Interviewer: The site on this DUF493 domain-containing protein from Cytophagales features a methionine in the loop that ends the chain. Here is the pair, with the nanobody numbered sequentially rather than by an antibody scheme.

Target: MSTDHEEQIARFKEKLEAQHKFPGPYLFKFIVPSAKIAELKGKVLKGVSWIEKPSRNGRFVSLTAKVRVKSSDEVIQVYQKAKEVEGLMSL

Starting nanobody: EVQLVESGGGLVQPGGSLRLSCAASGGTSSSNVVGWFRQAPGKEREFVAAIDTFLGSTAYADSVKGRFTISADNSKNTAYLQMNSLKPEDTAVYYCAKYAGIDPSDWGQGTLVTVSS

This is the structural model for those sequences.
């Protein structure tokens, strides 16, 4: 809700539009604690095929999905929901 | 190729505080995730903390929760690990690293933290 939050989103949106064409494919990659896999899948990108790769000790998993998105706003909405998952990192 | 340089290690008494820094320079990196790891003598390197410098998300090992705080200053390309209430068990070489996937891909040289009376 802060001005800093709005500025951060605007800067990220500019980076997305400079690096990607919309509409088009986008690669979502997240790292979550292993216990949080179901929570993430329930919050974002329902019905997509995830590629999962566990860390060496199994405590974390990377989840990768290639998804067609209509706009940079759609990407941002996914990230905003994903960050609700405790311990999530975006790659 | 990114270069990572840790600093701020030293000798401190139990209950004391130290702040470690991880300065990044050079290279191009798409990853926003910086982690801290530590390795005590005779032990495997273990995860300590990580920050997503874009989303602001943080993660901590259970052994350091409530005592250590990871943060970042994007204008300086620097991540910090504030270590409070230090214990002898925290003695280790501390490494920062950047993630490009599930495992870190770029590592710093390490900085020694010794907690002893």
């Amino acid at each position: 809700m802060s001005t800093d939050h709005e500025e951060q989103i605007a800067r990220f949106k500019e980076k997305l539009e400079a690096q990607h064409k919309f509409p088009g494919p986008y690669l979502f990659k997240f790292i979550v604690p292993s216990a949080k896999i179901a929570e993430l899948k329930g919050k974002v990108l329902k019905g997509v095929s995830w590629i999962e790769k566990p860390s060496r000790n199994g405590r974390f998993v990377s989840l990768t999905a290639k998804v067609r998105v209509k706009s940079s706003d759609e990407v941002i909405q996914v990230y905003q929901k994903a960050k609700e998952v405790e311990g999530l990192m975006s790659l | 190729e990114v270069q990572l340089v840790e600093s701020g290690g030293g000798l401190v008494q139990p209950g004391g505080s130290l702040r470690l820094s991880c300065a990044a320079s050079g290279g191009t990196s798409s990853s926003n995730v910086v982690g801290w790891f530590r390795q005590a003598p005779g032990k495997e390197r273990e995860f300590v903390a990580a920050i997503d410098t874009f989303l602001g998300s943080t993660a901590y090992a259970d052994s350091v929760k409530g005592r250590f705080t990871i943060s970042a200053d994007n204008s300086k390309n620097t991540a910090y690990l504030q270590m409070n209430s230090l214990k002898p068990e925290d003695t280790a070489v501390y490494y920062c690293a950047k993630y490009a996937g599930i495992d870190p891909s770029d590592w710093g040289q390490g900085t020694l933290v010794t907690v002893s009376s």

How do they meet?

Designer: All structures and effects on binding here come from computation, not experiment. That methionine is the target's Met89, and the binder's CDR1 and CDR2 gather around it, with CDR2 also reaching nearby helices. CDR3 lies against a separate patch, which includes the target's Ile31, Phe60, Val61 and Ser62.

Interviewer: What does I102T do in CDR3?

Designer: Predicted binding is weaker. The binder's Ile102 rests against the target's Ile31, Lys53, Ser55, Phe60, Val61 and Ser62, whereas threonine keeps only the serines. A hydroxyl probably suits this partly hydrophobic patch poorly.

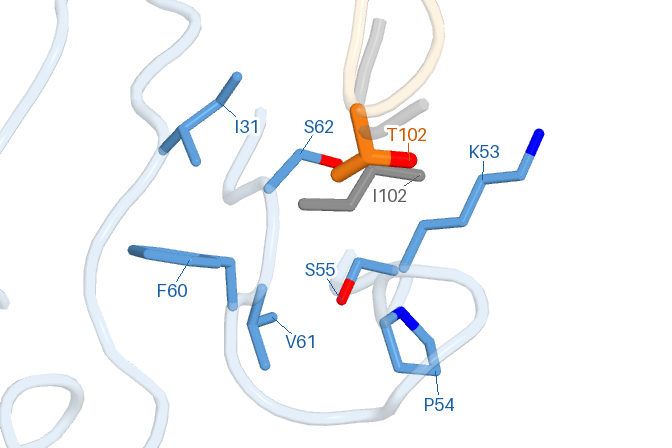
I102T beside the target's Ile31, Phe60 and Val61, with the old side chain gray, the new one orange and target residues blue. Here and below, any dashes link polar atoms that lie close in one sampled model; the text goes by what most predictions agree on, which may be fewer bonds.

Interviewer: And G101Y, next door?

Designer: It is a poorer predicted binder than the start. Glycine only grazes the target's Ile31 and Leu91, and tyrosine, for all its size, merely brushes these and their neighbors. The binder's Asp103 gains contact with the target's Arg56, but Ile102 loses the target's Lys53.

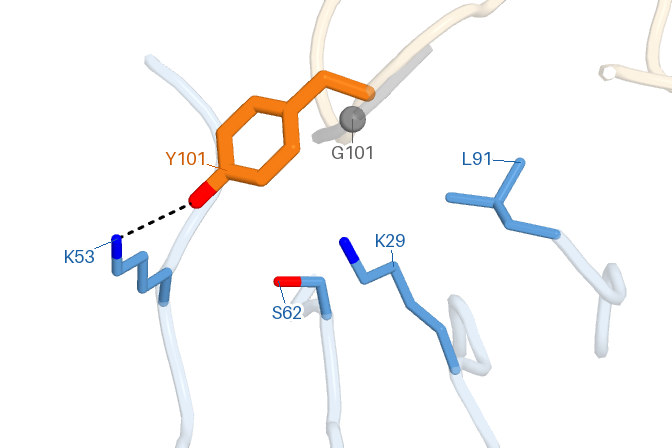
G101Y with the target's Lys29, Lys53, Ser62 and Leu91.

Interviewer: What about I102V?

Designer: Predicted affinity rises, making this the running best. Valine gives up the target's Ile31, adds Pro54 and keeps the rest of the patch. The binder's Asp103 now hydrogen-bonds to the backbone of the target's Arg56, and framework Phe47 meets the target's Phe60. The shorter side chain may let the loop settle closer.

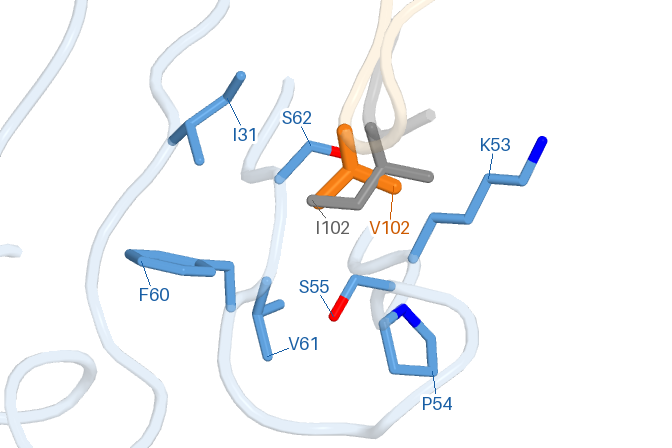
I102V among the target's Ile31, Pro54, Phe60 and Val61.

Interviewer: With Val102 in place, how does L55F fare in CDR2?

Designer: It is predicted to be very damaging. Leucine lies against the target's Lys83 and Ser90; phenylalanine keeps Ser90 but trades Lys83 for Phe12 and Tyr79. Those aromatic partners look attractive, so the ring may simply be too bulky here.

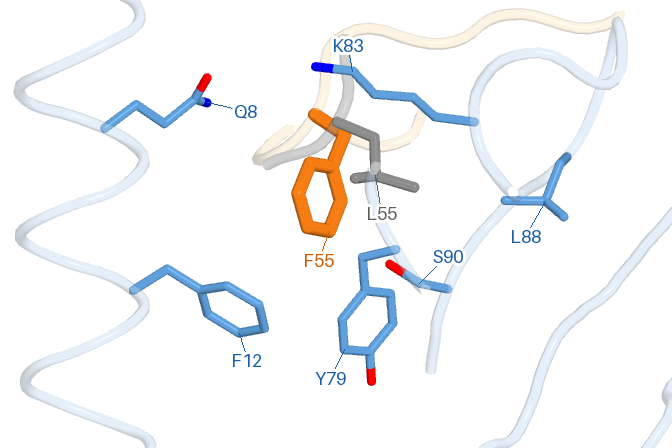
L55F near the target's Phe12, Tyr79, Lys83 and Ser90.

Interviewer: Suppose the step is F54I+L55Q+D103T.

Designer: Predicted binding is far weaker, and the nanobody cannot be placed reliably. The mutations replace Phe54, which touches the target's Gln8 and Phe12, the nonpolar Leu55, and Asp103, which holds the target's Arg56. Both loops change, so no single mutation can be blamed.

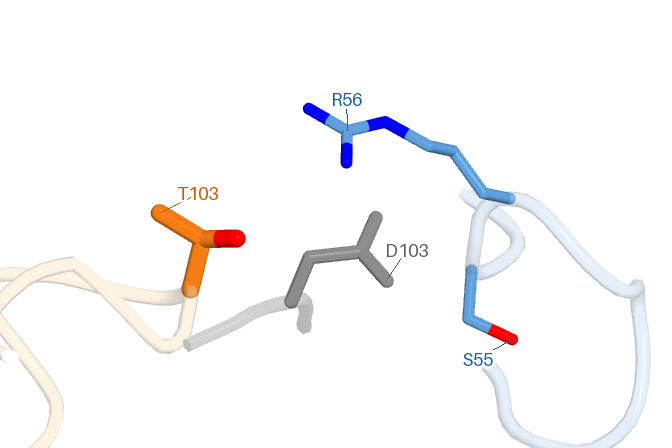
D103T, laid onto the earlier design's pose, with the target's Ser55 and Arg56.

Interviewer: And I51L+D52L+S57G, all within CDR2?

Designer: That is predicted to destabilize the complex severely, leaving no trustworthy arrangement. Ile51 hardly reaches the target, but Asp52 hydrogen-bonds to the side chain and backbone of the target's Ser90, and Ser57 to the backbone of its Leu88. Leucine and glycine lack side-chain groups for such bonds, a plausible but unisolated cause.

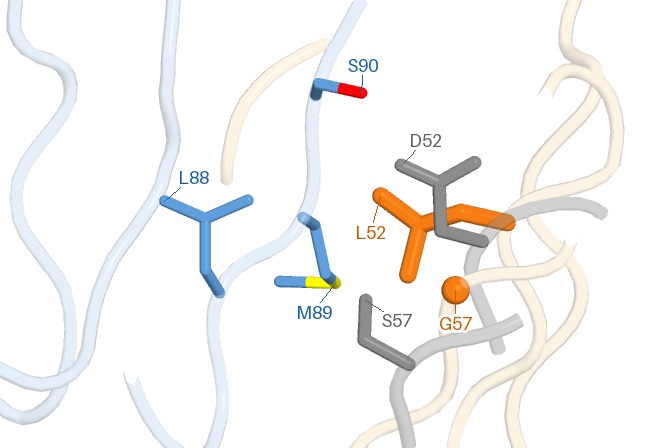
D52L and S57G beside the target's Leu88, Met89 and Ser90.

Interviewer: How does A50F+D52S+A100L compare?

Designer: It is a much poorer predicted binder. Phe50 spreads over the target's Gly87, Leu88 and Met89, which alanine scarcely reaches. Ser52 keeps the bond to the target's Ser90 backbone but loses the side-chain bond and the Met89 contact. Leu100, in CDR3, finds no lasting partner. Their separate costs are unclear.

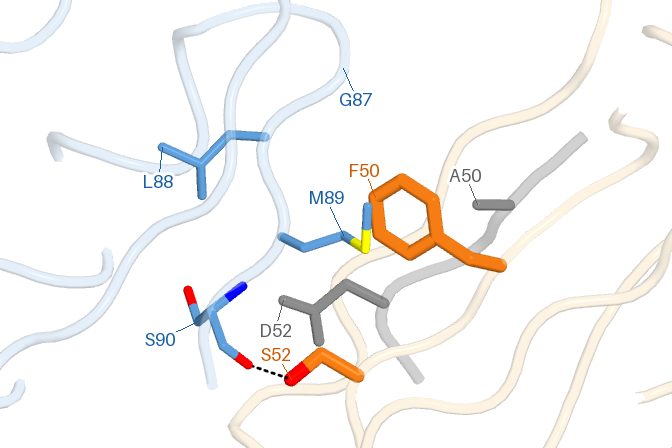
A50F and D52S along the target's Gly87, Leu88, Met89 and Ser90.

Interviewer: What happens with F54R in CDR2?

Designer: Predicted binding is stronger, and this becomes the running best. Phenylalanine touches the target's Phe12 and Gln8, bonding to the latter through its backbone. Arginine lets go of Gln8, retains Phe12 and hydrogen-bonds to Tyr79 and Ser90. Its long stem seems to supply the packing while its charged tip reaches the hydroxyls. The binder's Ala50 also settles against the target's Met89.

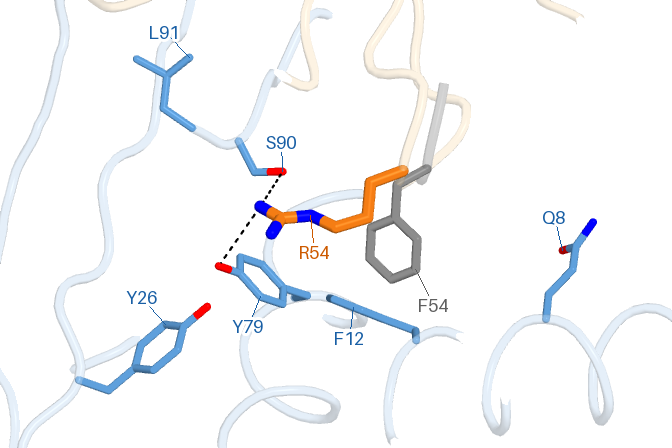
F54R with the target's Gln8, Phe12, Tyr79 and Ser90.

Interviewer: Now that Arg54 joins Val102, what does G101Y do?

Designer: Predicted affinity falls sharply, and the binding geometry becomes uncertain. Glycine's faint contacts with the target's Ile31 and Leu91 explain little. Since tyrosine loses in both backgrounds, the loop may need glycine's small size or backbone freedom.

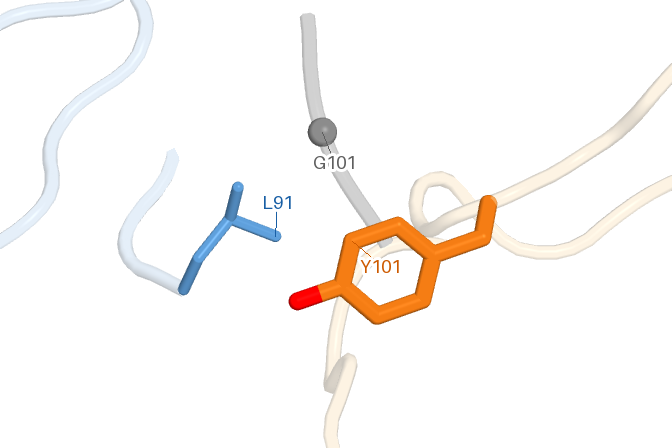
G101Y, laid onto the earlier design's pose, near the target's Leu91.

Interviewer: And Y99L, also in CDR3?

Designer: The mutation is predicted to be damaging. Tyrosine skims the target's Ile31 and Leu91, leucine only Leu91. Elsewhere, bonds to the target's Lys29 and Ser90 backbone appear, while Ser57 loses the target's Leu88 and Val102 its Pro54. These mixed changes give no clear cause, though the ring may support the loops.

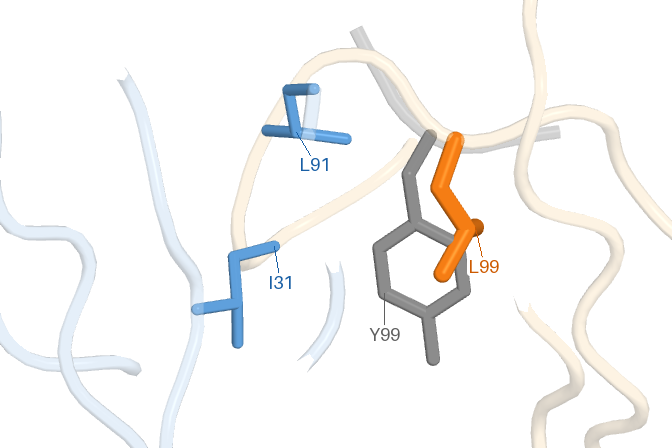
Y99L with the target's Ile31 and Leu91.

Interviewer: What comes of R54V+L55Q+G101A?

Designer: A far poorer predicted binder, with no dependable placement. Valine cannot make arginine's bonds to the target's Tyr79 and Ser90, glutamine puts a polar group where leucine now rests on Tyr79, and alanine restricts CDR3. Any of these could contribute.

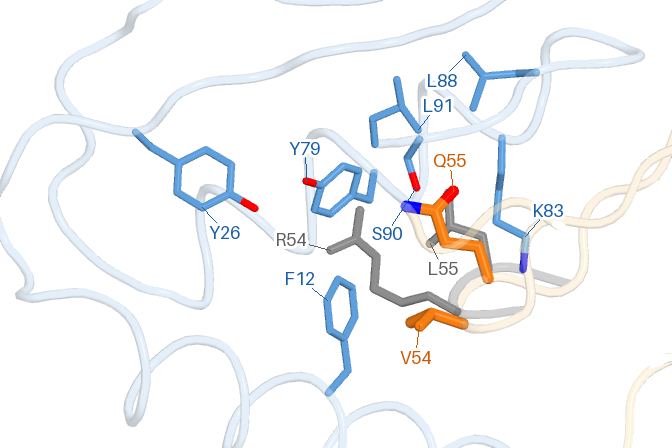
R54V and L55Q, laid onto the earlier design's pose, near the target's Phe12, Tyr79, Lys83 and Ser90.

Interviewer: What about D52P alone?

Designer: Predicted binding weakens greatly. Aspartate touches the target's Met89 and hydrogen-bonds to Ser90, while proline only grazes Ser90. The binder's Arg54 loses its bond to that serine too, suggesting that Asp52 organizes a shared polar network, although proline could also distort the loop.

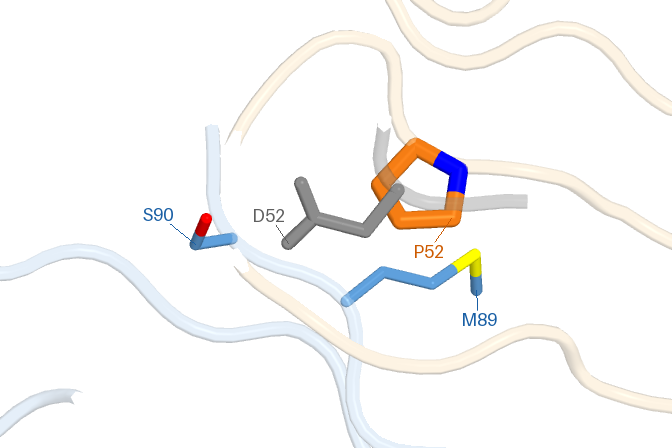
D52P beside the target's Met89 and Ser90.

Interviewer: How about S57A+V102N+D103E?

Designer: The step is predicted to be severely destabilizing, and no convincing complex emerges. Alanine removes the hydroxyl that bonds to the target's Leu88, asparagine brings polarity to the patch around its Phe60, and glutamate lengthens the acid beside its Arg56. The effects cannot be separated.

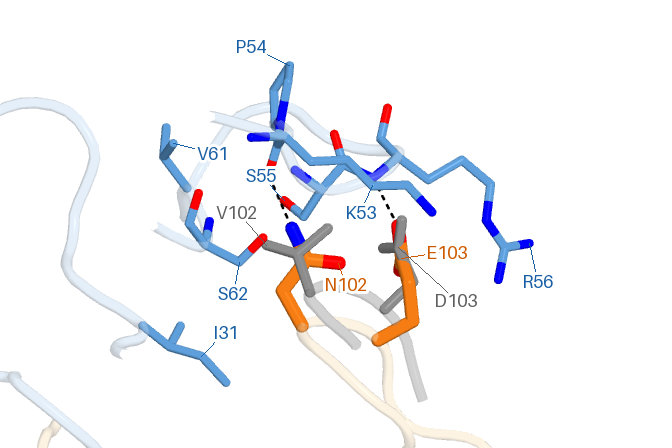
V102N and D103E with the target's Pro54, Ser55, Arg56 and Val61.

Interviewer: And A50F by itself?

Designer: Predicted affinity falls. Alanine touches only the target's Met89, and the ring adds Gly87 and Leu88. But despite some gains nearby, the binder's Asp52 loses the target's Met89, Ser57 its bond to Leu88, and Val33 its contact with Leu91. The extra bulk seems to displace its neighbors.

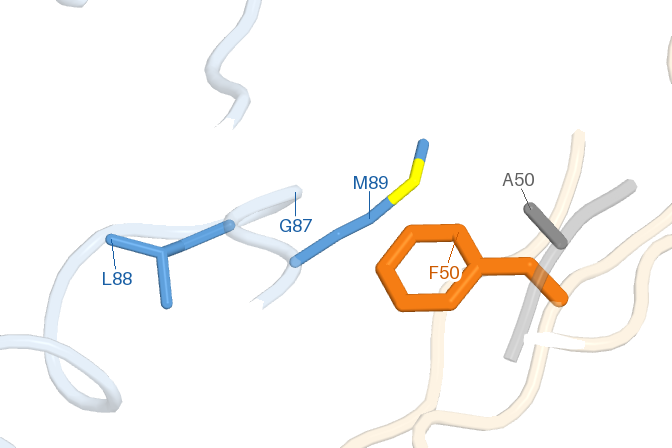
A50F against the target's Gly87, Leu88 and Met89.

Interviewer: What does V102T do?

Designer: Predicted binding is much weaker. Threonine keeps the target's Ser55 and Ser62 and picks up Ile31, but loses Lys53, Pro54, Phe60 and Val61. The binder's Phe47 also leaves the target's Phe60. Threonine has nearly valine's shape, so polarity is the likely problem.

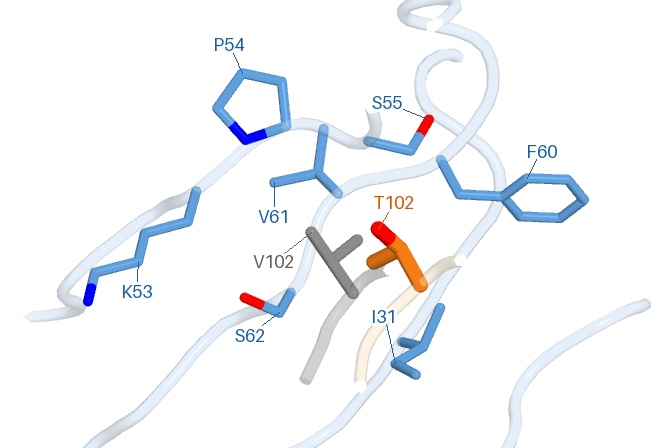
V102T among the target's Ile31, Ser55, Phe60 and Ser62.

Interviewer: And V102L?

Designer: It is predicted to be highly damaging. Leucine keeps most of valine's partners, swapping the target's Phe60 for Ile31, while the binder's Asp103 stops resting on the target's Arg56 and Ala50 leaves its Met89. Being hydrophobic is apparently not enough: valine and isoleucine branch close to the backbone, and that shape may fit better.

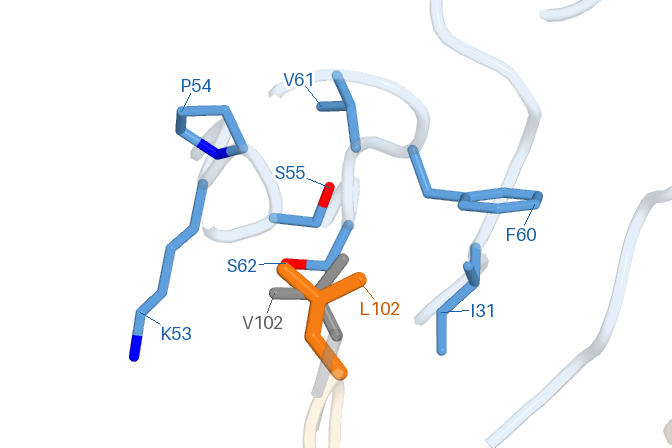
V102L with the target's Ile31, Pro54, Phe60 and Val61.

Interviewer: What is the result of V33P+L55I+S57A, across CDR1 and CDR2?

Designer: It is a better predicted binder, and all three mutations enter the running best. Pro33 keeps the target's Met89 but drops Leu91. Ile55 preserves leucine's contact with the target's Tyr79 and backbone bond to Lys83. Ala57 gives up the bond to the target's Leu88, which is thus dispensable here. Meanwhile Arg54 gains a bond to the target's Leu91 backbone, and Tyr99 reaches its Met89. The loops may be better seated, but no one mutation can take the credit.

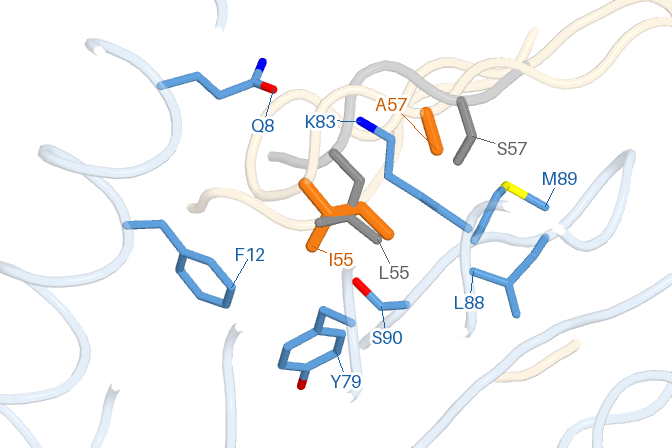
L55I and S57A near the target's Tyr79, Lys83, Leu88 and Met89.

Interviewer: From there, what does D103A do in CDR3?

Designer: Predicted affinity drops steeply. Aspartate lies against the target's Ser55 and Arg56 and bonds to the latter's backbone, whereas alanine holds nothing consistently. Arg54 also loses the target's Tyr79, and Tyr99 its Met89, so this anchor may steady the whole interface.

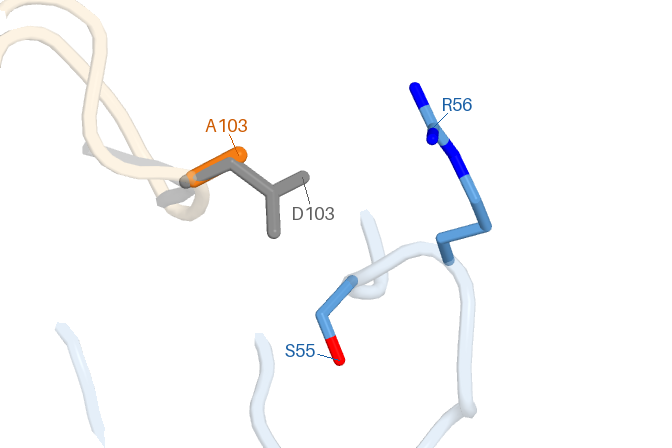
D103A beside the target's Ser55 and Arg56.

Interviewer: And G56D in CDR2?

Designer: It is predicted to be tolerated, with essentially no change, so the running best keeps glycine. Glycine's backbone bonds to the target's Gln8; aspartate rests against Gln8 and makes a backbone bond to the target's Lys83 instead. The exchange looks roughly even.

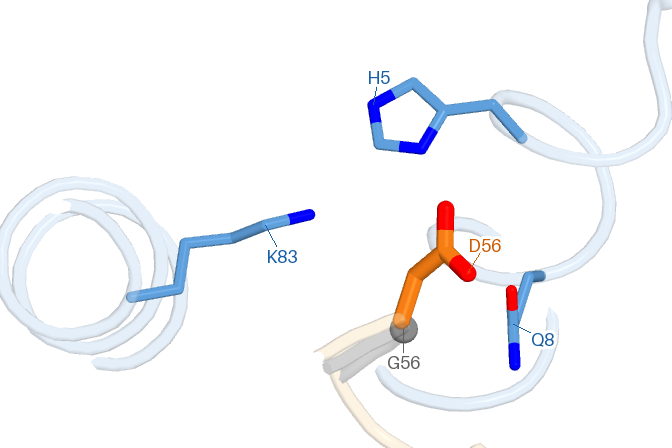
G56D with the target's His5, Gln8 and Lys83.

Interviewer: Which design comes out best overall?

Designer: The one carrying V33P+F54R+L55I+S57A+I102V. Its predicted binding is far stronger than the start's, and its modelled interface is confident.

Final nanobody: EVQLVESGGGLVQPGGSLRLSCAASGGTSSSNPVGWFRQAPGKEREFVAAIDTRIGATAYADSVKGRFTISADNSKNTAYLQMNSLKPEDTAVYYCAKYAGVDPSDWGQGTLVTVSS

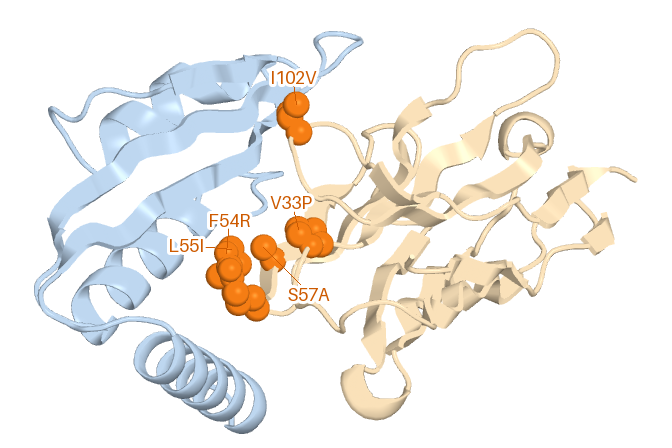
The final complex, with the target pale blue, the binder pale orange and side chains that differ from the start as orange spheres.

Interviewer: So what does this target want from a binder?

Designer: The predictions favor a grip on two patches. At the target's terminal loop and helices, they favor Asp52 bonding to Ser90, Arg54 lying on Phe12 while bonding to Tyr79, Ser90 and Leu91, and leucine or isoleucine at binder position 55 against Tyr79. The binder's Pro33, small Ala50 and Tyr99 surround the target's Met89.

At the other patch, they favor compact, nonpolar Val102 against the target's Pro54, Phe60 and Val61, with Asp103 holding the target's Arg56 backbone. They disfavor aromatic rings at binder positions 50, 55 and 101, threonine or leucine at 102, leucine at 99, and removing the aspartate at 52 or 103. Here, predicted binding depends more on fit and well-placed hydrogen bonds than on added bulk.